The binder, a nanobody, covered a helical surface of a bacterial YlxR domain-containing protein, where a small hydrophobic patch lay among glutamines and charged side chains. Every structure and every effect described here was computed, not measured.

Target sequence: MGAKKGPRPKHVPQRTCVGCREVLAKRGLIRIVRTDGGVQLDKTGKLAGRGAYLHDKRSCWEKAIQRGSLARNLKIELTETDQANLIKWMDELPAEDGSTGA

Starting binder, the first lead: QVQLVETGGGLVQPGGSLRLSCTASGFVIRAFFMNWVRQAPGKGLEWLSRINGLSGSTKYADSVKGRFTISRDNAKNTLYLQMNSLQPDDTAVYFCARGHGDDDTNPDGFDSWGQGTQVTVSS

This is the structural model for those sequences.
């Protein structure tokens, strides 16, 4: 997506999914925000702080968590609580393709 | 604060079985790749197996494939290694270790290690 760039529109920022590293429009992206109390799910886009974006797909979340790209993008070490919360949020995502557990 | 503690080692006769446990604290094992590694007397580290904490997918070194099974219990934050058909060449200190990469089986890349548990296979 390296076509010609016009003026920077304020209403359509592009974001990179830290799991799959694709640059996409905002649809289907979930924002995770670094706060003093740990990472938070930013459903409204209004939370202050350094944020990272993930598709609403489990495969993107798995990559971001296990390969360390989320922690790197947020510039933190994820605590045990952060890890548990991220996994919980990933588990609440719709199943993509019926992967077998085990 | 991150800690791994192996248990379940011991003396076993050739052909016997053991199950090793590795209890983790300070992190959630489901968020990582978890590994088993051993060190035989006078030898270097030998990677044996890993499990992807999220997907459950496993990988094994050829030397243990078919005899050893890696598994985990996420509720107990515990990693296991079921070892069957043990032979004297399996005598070693066995370690669990935390990994980050998706295919890195090189022990130099593991960032947390337990103290190890001795397994001795002898008649």
């Amino acid at each position: 997506m390296g076509a010609k760039k016009g003026p920077r529109p304020k209403h359509v920022p592009q974001r990179t999914c830290v799991g799959c590293r694709e640059v996409l429009a905002k649809r289907g992206l979930i924002r995770i925000v670094r706060t003093d109390g740990g990472v938070q799910l930013d459903k409204t886009g209004k939370l202050a702080g350094r944020g990272a974006y993930l598709h609403d797909k489990r495969s993107c979340w798995e990559k971001a968590i296990q390969r360390g790209s989320l922690a790197r993008n947020l510039k933190i070490e994820l605590t045990e609580t952060d890890q548990a919360n991220l996994i919980k949020w990933m588990d609440e995502l719709p199943a993509e393709d019926g992967s077998t557990g085990a | 604060q991150v800690q791994l503690v192996e248990t379940g080692g011991g003396l076993v006769q050739p052909g016997g079985s053991l199950r090793l446990s590795c209890t983790a604290s300070g992190f959630v094992i489901r968020a990582f790749f978890m590994n088993w590694v051993r060190q035989a007397p006078g030898k270097g580290l030998e990677w044996l197996s890993r499990i992807n904490g999220l997907s459950g997918s496993t990988k094994y070194a050829d030397s243990v494939k078919g005899r050893f099974t890696i598994s985990r219990d996420n509720a107990k934050n515990t990693l296991y290694l079921q070892m069957n058909s043990l032979q004297p060449d399996d005598t070693a200190v066995y370690f669990c270790a935390r990994g980050h990469g998706d295919d890195d089986t090189n022990p130099d890349g593991f960032d947390s290690w337990g103290q190890g548990t001795q397994v001795t296979v002898s008649s």

Numbering runs sequentially along each chain and follows no antibody scheme.

## Step 1: F27Y

F27Y added a hydroxyl to the binder's Phe27, in CDR1, which grazed target Glu80 and Gln83. Its predicted effect was to reduce binding relative to the current lead. The variant could not be placed reliably, and the faint original contacts offered no explanation.

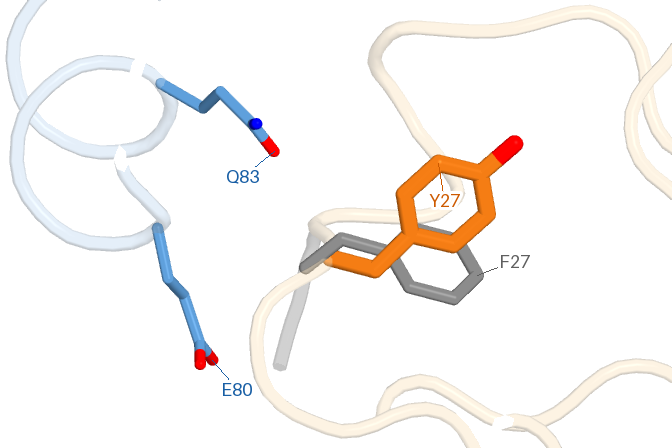
F27Y, with the old side chain gray, the new one orange, and target Glu80 and Gln83 blue. The close-ups each come from a single predicted structure, whose polar contacts are dashed; the discussion ignores those that don't recur across predictions.

## Step 2: G53R

G53R replaced a CDR2 glycine that brushed target Gln66. The variant was predicted to engage the target less tightly than the current lead. Its position was uncertain, but a long, charged side chain may not have fitted here.

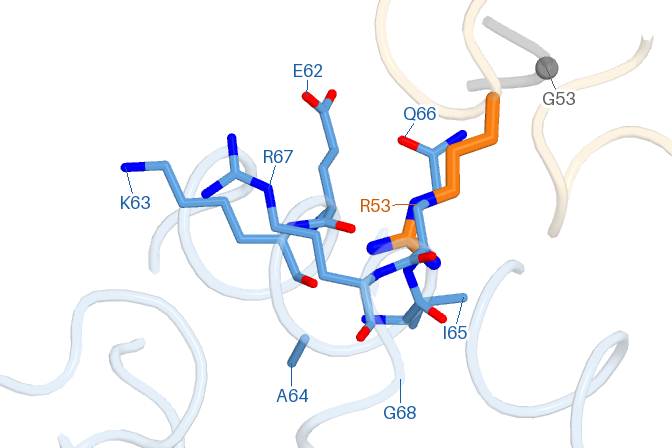
G53R laid onto the lead's pose, beside target Glu62 through Gly68.

## Step 3: R30H

R30H changed Arg30 in CDR1, which rested on target Ile87 and formed a salt bridge with Asp91. Against the current lead, the prediction came out worse. No dependable pose emerged. Histidine, shorter and mostly neutral, probably could not keep the bridge.

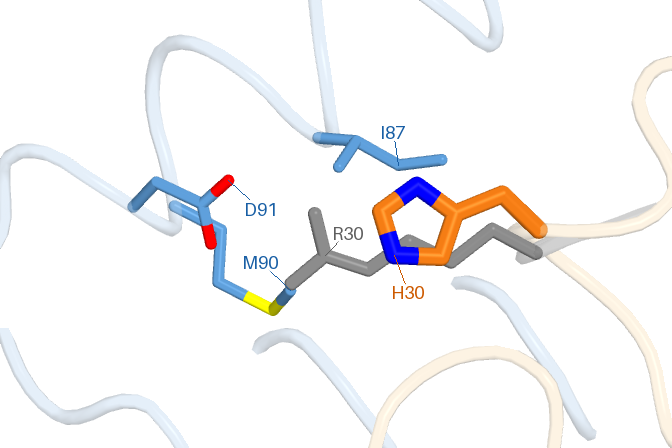
R30H near target Ile87, Met90 and Asp91.

## Step 4: F27Y, F32T, N52L, G53T

F27Y and G53T altered two light contacts, F32T removed a CDR1 ring lying against target Gln83, and N52L removed a CDR2 amide hydrogen-bonded to target Gln66. Together they reduced predicted binding and left the pose unclear. Leucine's side chain cannot make that hydrogen bond, though no single edit could be blamed.

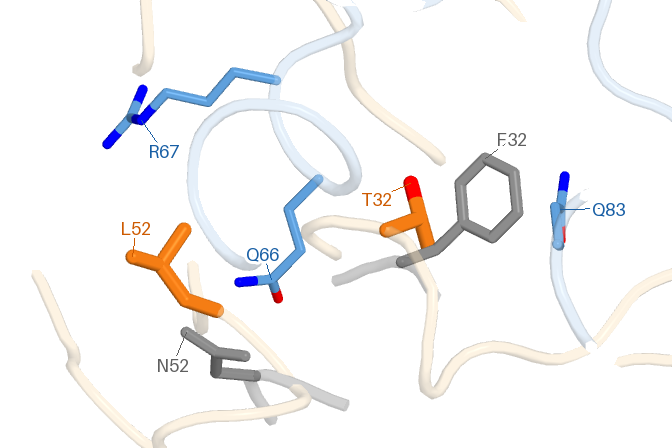
N52L and F32T with target Gln66, Arg67 and Gln83.

## Step 5: G26K, L54Q, G56W, D102V

L54Q changed the CDR2 leucine nestled among target Glu62, Gln66, Ile87 and Met90, and D102V removed CDR3's salt bridge to target Arg67. G26K replaced a CDR1 glycine skimming target Glu80, and G56W a CDR2 glycine with no lasting contact. This binder was expected to hold less tightly than the current lead. Its contacts were unresolved, and lost hydrophobic packing was only one possible cause.

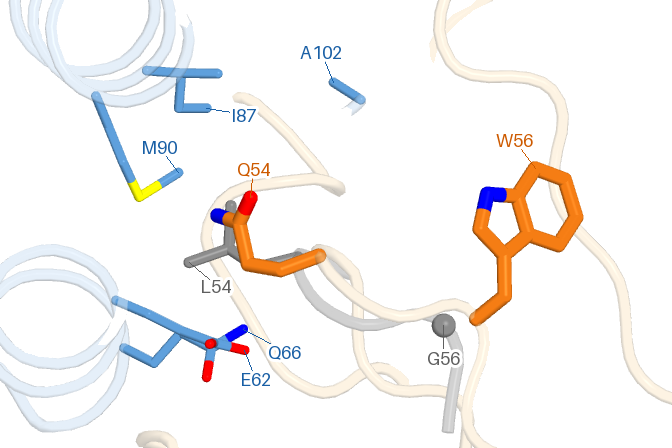
L54Q and G56W with target Glu62, Gln66, Ile87 and Met90.

## Step 6: A31Y

A31Y enlarged a CDR1 alanine that sat against target Gln83. The computed result was worse than for the current lead. No trustworthy placement was found, perhaps because the ring needed more room than the site offered.

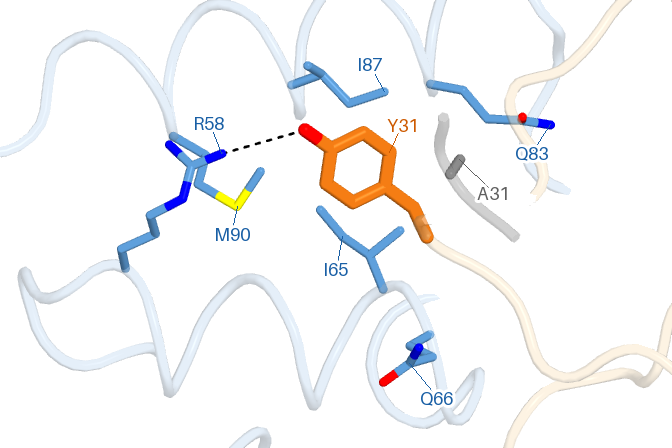
A31Y among target Ile65, Gln66, Gln83 and Ile87.

## Step 7: R30Y

R30Y put an aromatic ring in place of the arginine touching target Ile87 and Asp91. It lowered predicted binding, and the pose was uncertain. Tyrosine, like histidine, offers packing surface, so the two results suggested that arginine's charge and reach mattered.

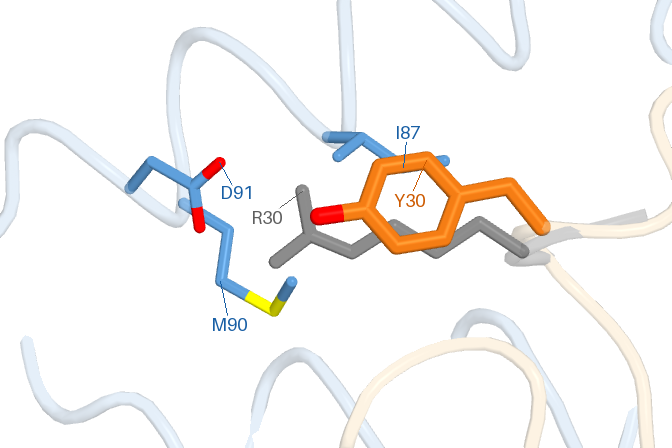
R30Y near target Ile87, Met90 and Asp91.

## Step 8: F32M

F32M exchanged the CDR1 ring on target Gln83 for a flexible hydrophobic chain. The variant was modelled as binding less tightly than the current lead. Its contacts could not be assigned, but the ring's rigid shape may have supported the loop.

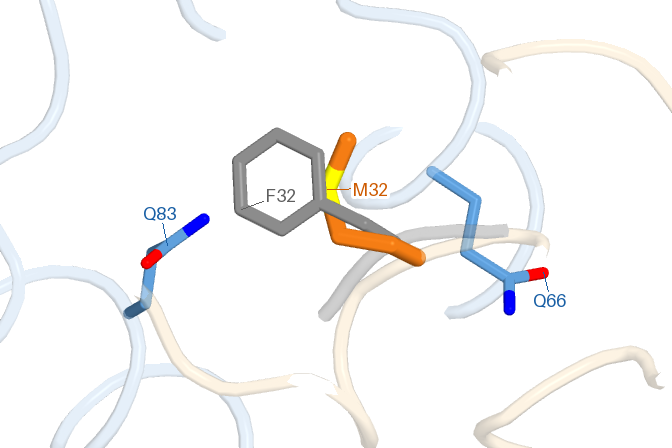
F32M with target Gln66 and Gln83.

## Step 9: L54T

L54T shortened the leucine that touched target Glu62, Gln66, Ile87 and Met90. Beside the current lead, it was predicted to be worse. The pose was unsettled, and the smaller, more polar threonine probably covered the hydrophobic patch poorly.

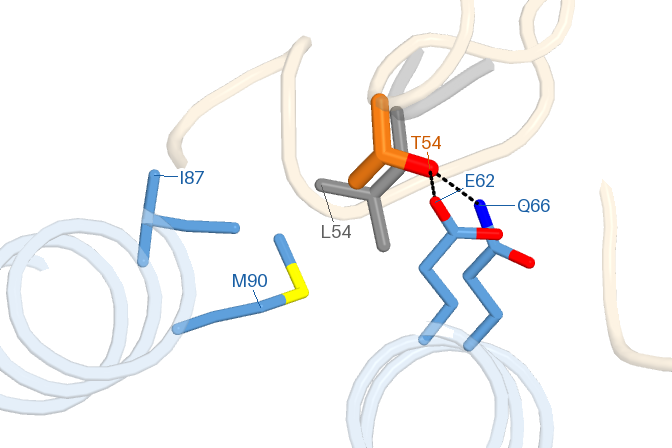
L54T with target Glu62, Gln66, Ile87 and Met90.

## Step 10: G53Q

G53Q gave a neutral side chain to the glycine position beside target Gln66. Predicted binding fell, with no reliable pose. Since arginine had also lost, limited space or a backbone shape suited to glycine seemed likelier than a charge effect.

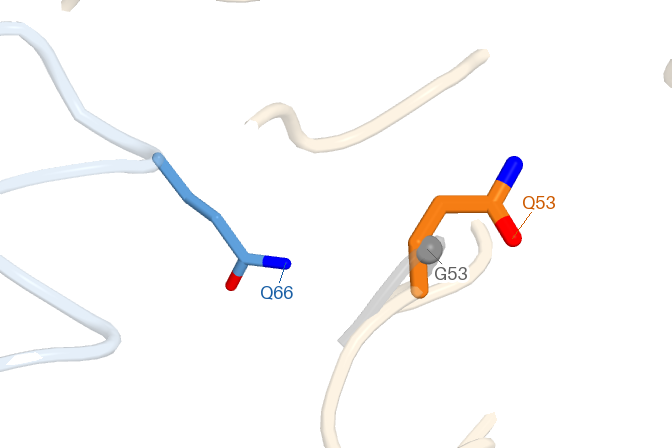
G53Q beside target Gln66.

## Step 11: G26R, V28N, A31G, F32Q

G26R, V28N, A31G and F32Q reworked the CDR1 stretch facing target Glu80 and Gln83. Binder Val28 had leaned on both, its backbone hydrogen-bonded to Gln83. The variant was predicted to bind more loosely than the current lead and could not be positioned with confidence. Lost nonpolar surface may have contributed, but the edits were not separated.

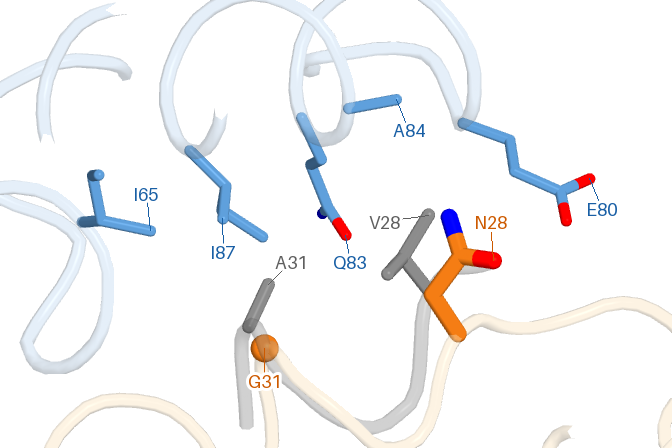
V28N and A31G with target Ile65, Glu80, Gln83, Ala84 and Ile87.

## Step 12: N52D

N52D turned the amide hydrogen-bonded to target Gln66 into a carboxylate. The computed comparison favored the current lead, and the variant's contacts stayed unclear. Aspartate keeps the size, so the lost hydrogen-bond donor or the added charge was the likely problem.

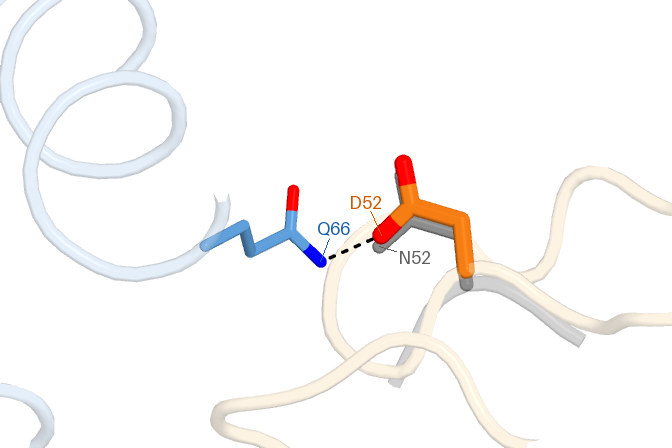
N52D beside target Gln66.

## Step 13: G101R

G101R replaced a CDR3 glycine that had no consistent contact with the target. It improved predicted binding, and the variant became the current lead. Arg101 made no steady contact either, so the contacts did not explain the gain.

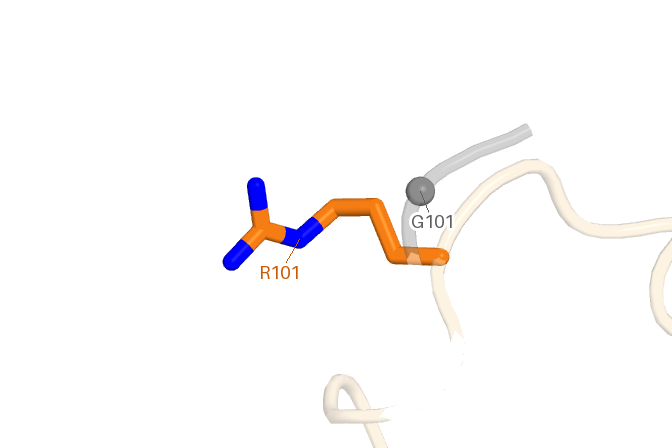
G101R, with no target residue close enough to draw.

## Step 14: V28L

V28L lengthened binder Val28, which in the current lead lay against target Gln83 and Ala84, with a backbone hydrogen bond to Gln83. This binder was predicted to engage the target far more tightly and took over as the current lead.

Leu28 kept those contacts and also reached target Glu80. Elsewhere in the binder, the Phe27 backbone gained a hydrogen bond to Glu80, Phe32 met target Gln66, and His100 hydrogen-bonded to the Gln66 backbone. The longer aliphatic chain may have seated both CDR1 and CDR3 better.

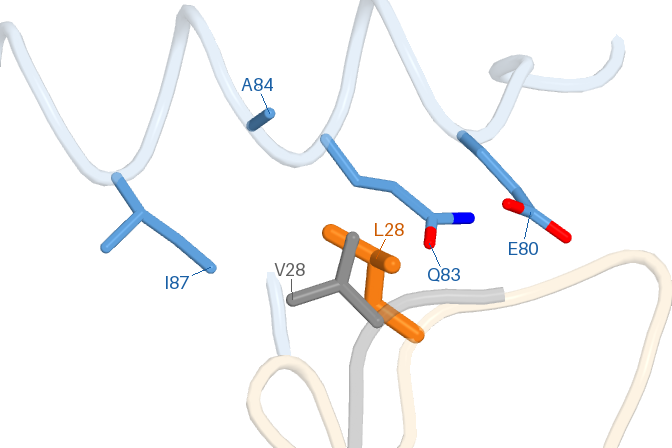
V28L with target Glu80, Gln83, Ala84 and Ile87.

## Step 15: F27Y, F33I, T58I, D102E

F27Y changed the residue whose backbone now bonded to target Glu80, and F33I replaced a CDR1 ring resting on target Gln66. T58I in CDR2 and D102E in CDR3 altered residues without stable contacts, Asp102 having lost its salt bridge by then. Against the current lead, the prediction was better, and all four edits were carried forward.

Tyr27 and Ile33 kept the earlier contacts, while Ile58 and Glu102 found no regular partner. The binder's Ala31 backbone gained a hydrogen bond to target Gln66, Leu54 reached target Ile65, and Arg101 settled against target Arg67. No single edit could be credited, and F27Y alone had lost on the starting design.

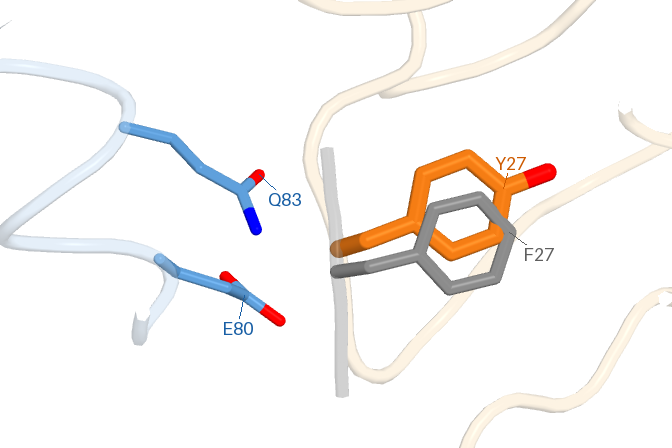
F27Y with target Glu80 and Gln83.

## Step 16: I33T

I33T put a smaller, polar residue where binder Ile33 pressed on target Gln66. It did essentially nothing to predicted binding, so the current lead stayed. Thr33 only grazed Gln66. Binder Ala31 gained contact with target Ile87, and Glu102 formed a salt bridge with target Arg67. Meanwhile binder Leu54 left Ile87, and His100 lost its bond to the Gln66 backbone. These changes may have cancelled out.

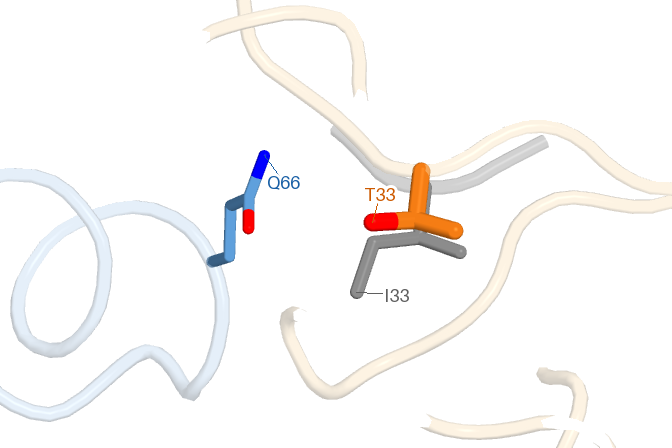
I33T beside target Gln66.

## The best design and what the predictions favor

The best design came from step 15 and carried F27Y, V28L, F33I, T58I, G101R and D102E. It was predicted to bind far better than the start, with a confidently modelled interface.

Final sequence: QVQLVETGGGLVQPGGSLRLSCTASGYLIRAFIMNWVRQAPGKGLEWLSRINGLSGSIKYADSVKGRFTISRDNAKNTLYLQMNSLQPDDTAVYFCARGHREDDTNPDGFDSWGQGTQVTVSS

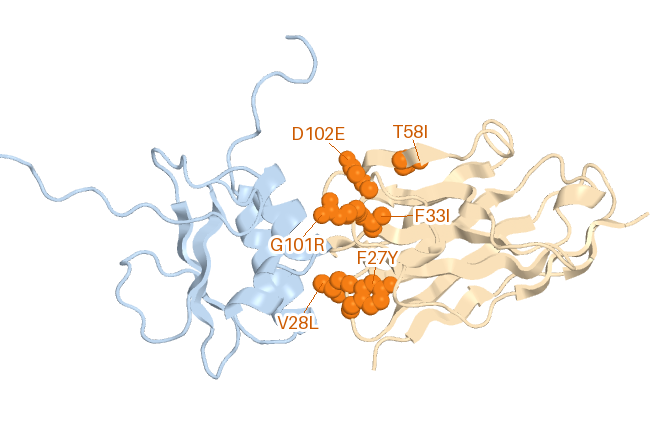
The final complex, with the target pale blue, the binder pale orange and the changed side chains as orange spheres.

CDR1 and CDR2 carried most of the interface. The predictions favor leucine at binder position 28, against target Glu80, Gln83 and Ala84, and arginine at 30, lying on target Ile87 and pairing with Asp91. They also favor leucine at 54, over target Ile65, Ile87 and Met90. Around target Gln66 and Gln83, the preferred binder residues were a small Ala31, an aromatic Phe32 and a neutral, hydrogen-bonding Asn52, while position 33 accepted isoleucine or threonine. In CDR3, His100 bonded to the target backbone, and arginine was favored at 101 for unclear reasons, despite ending near the like-charged target Arg67.

The predictions argue against long side chains at binder position 53, a bulky ring at 31, an acid at 52, a polar replacement at 54, and giving up the charge at 30 or the ring at 32.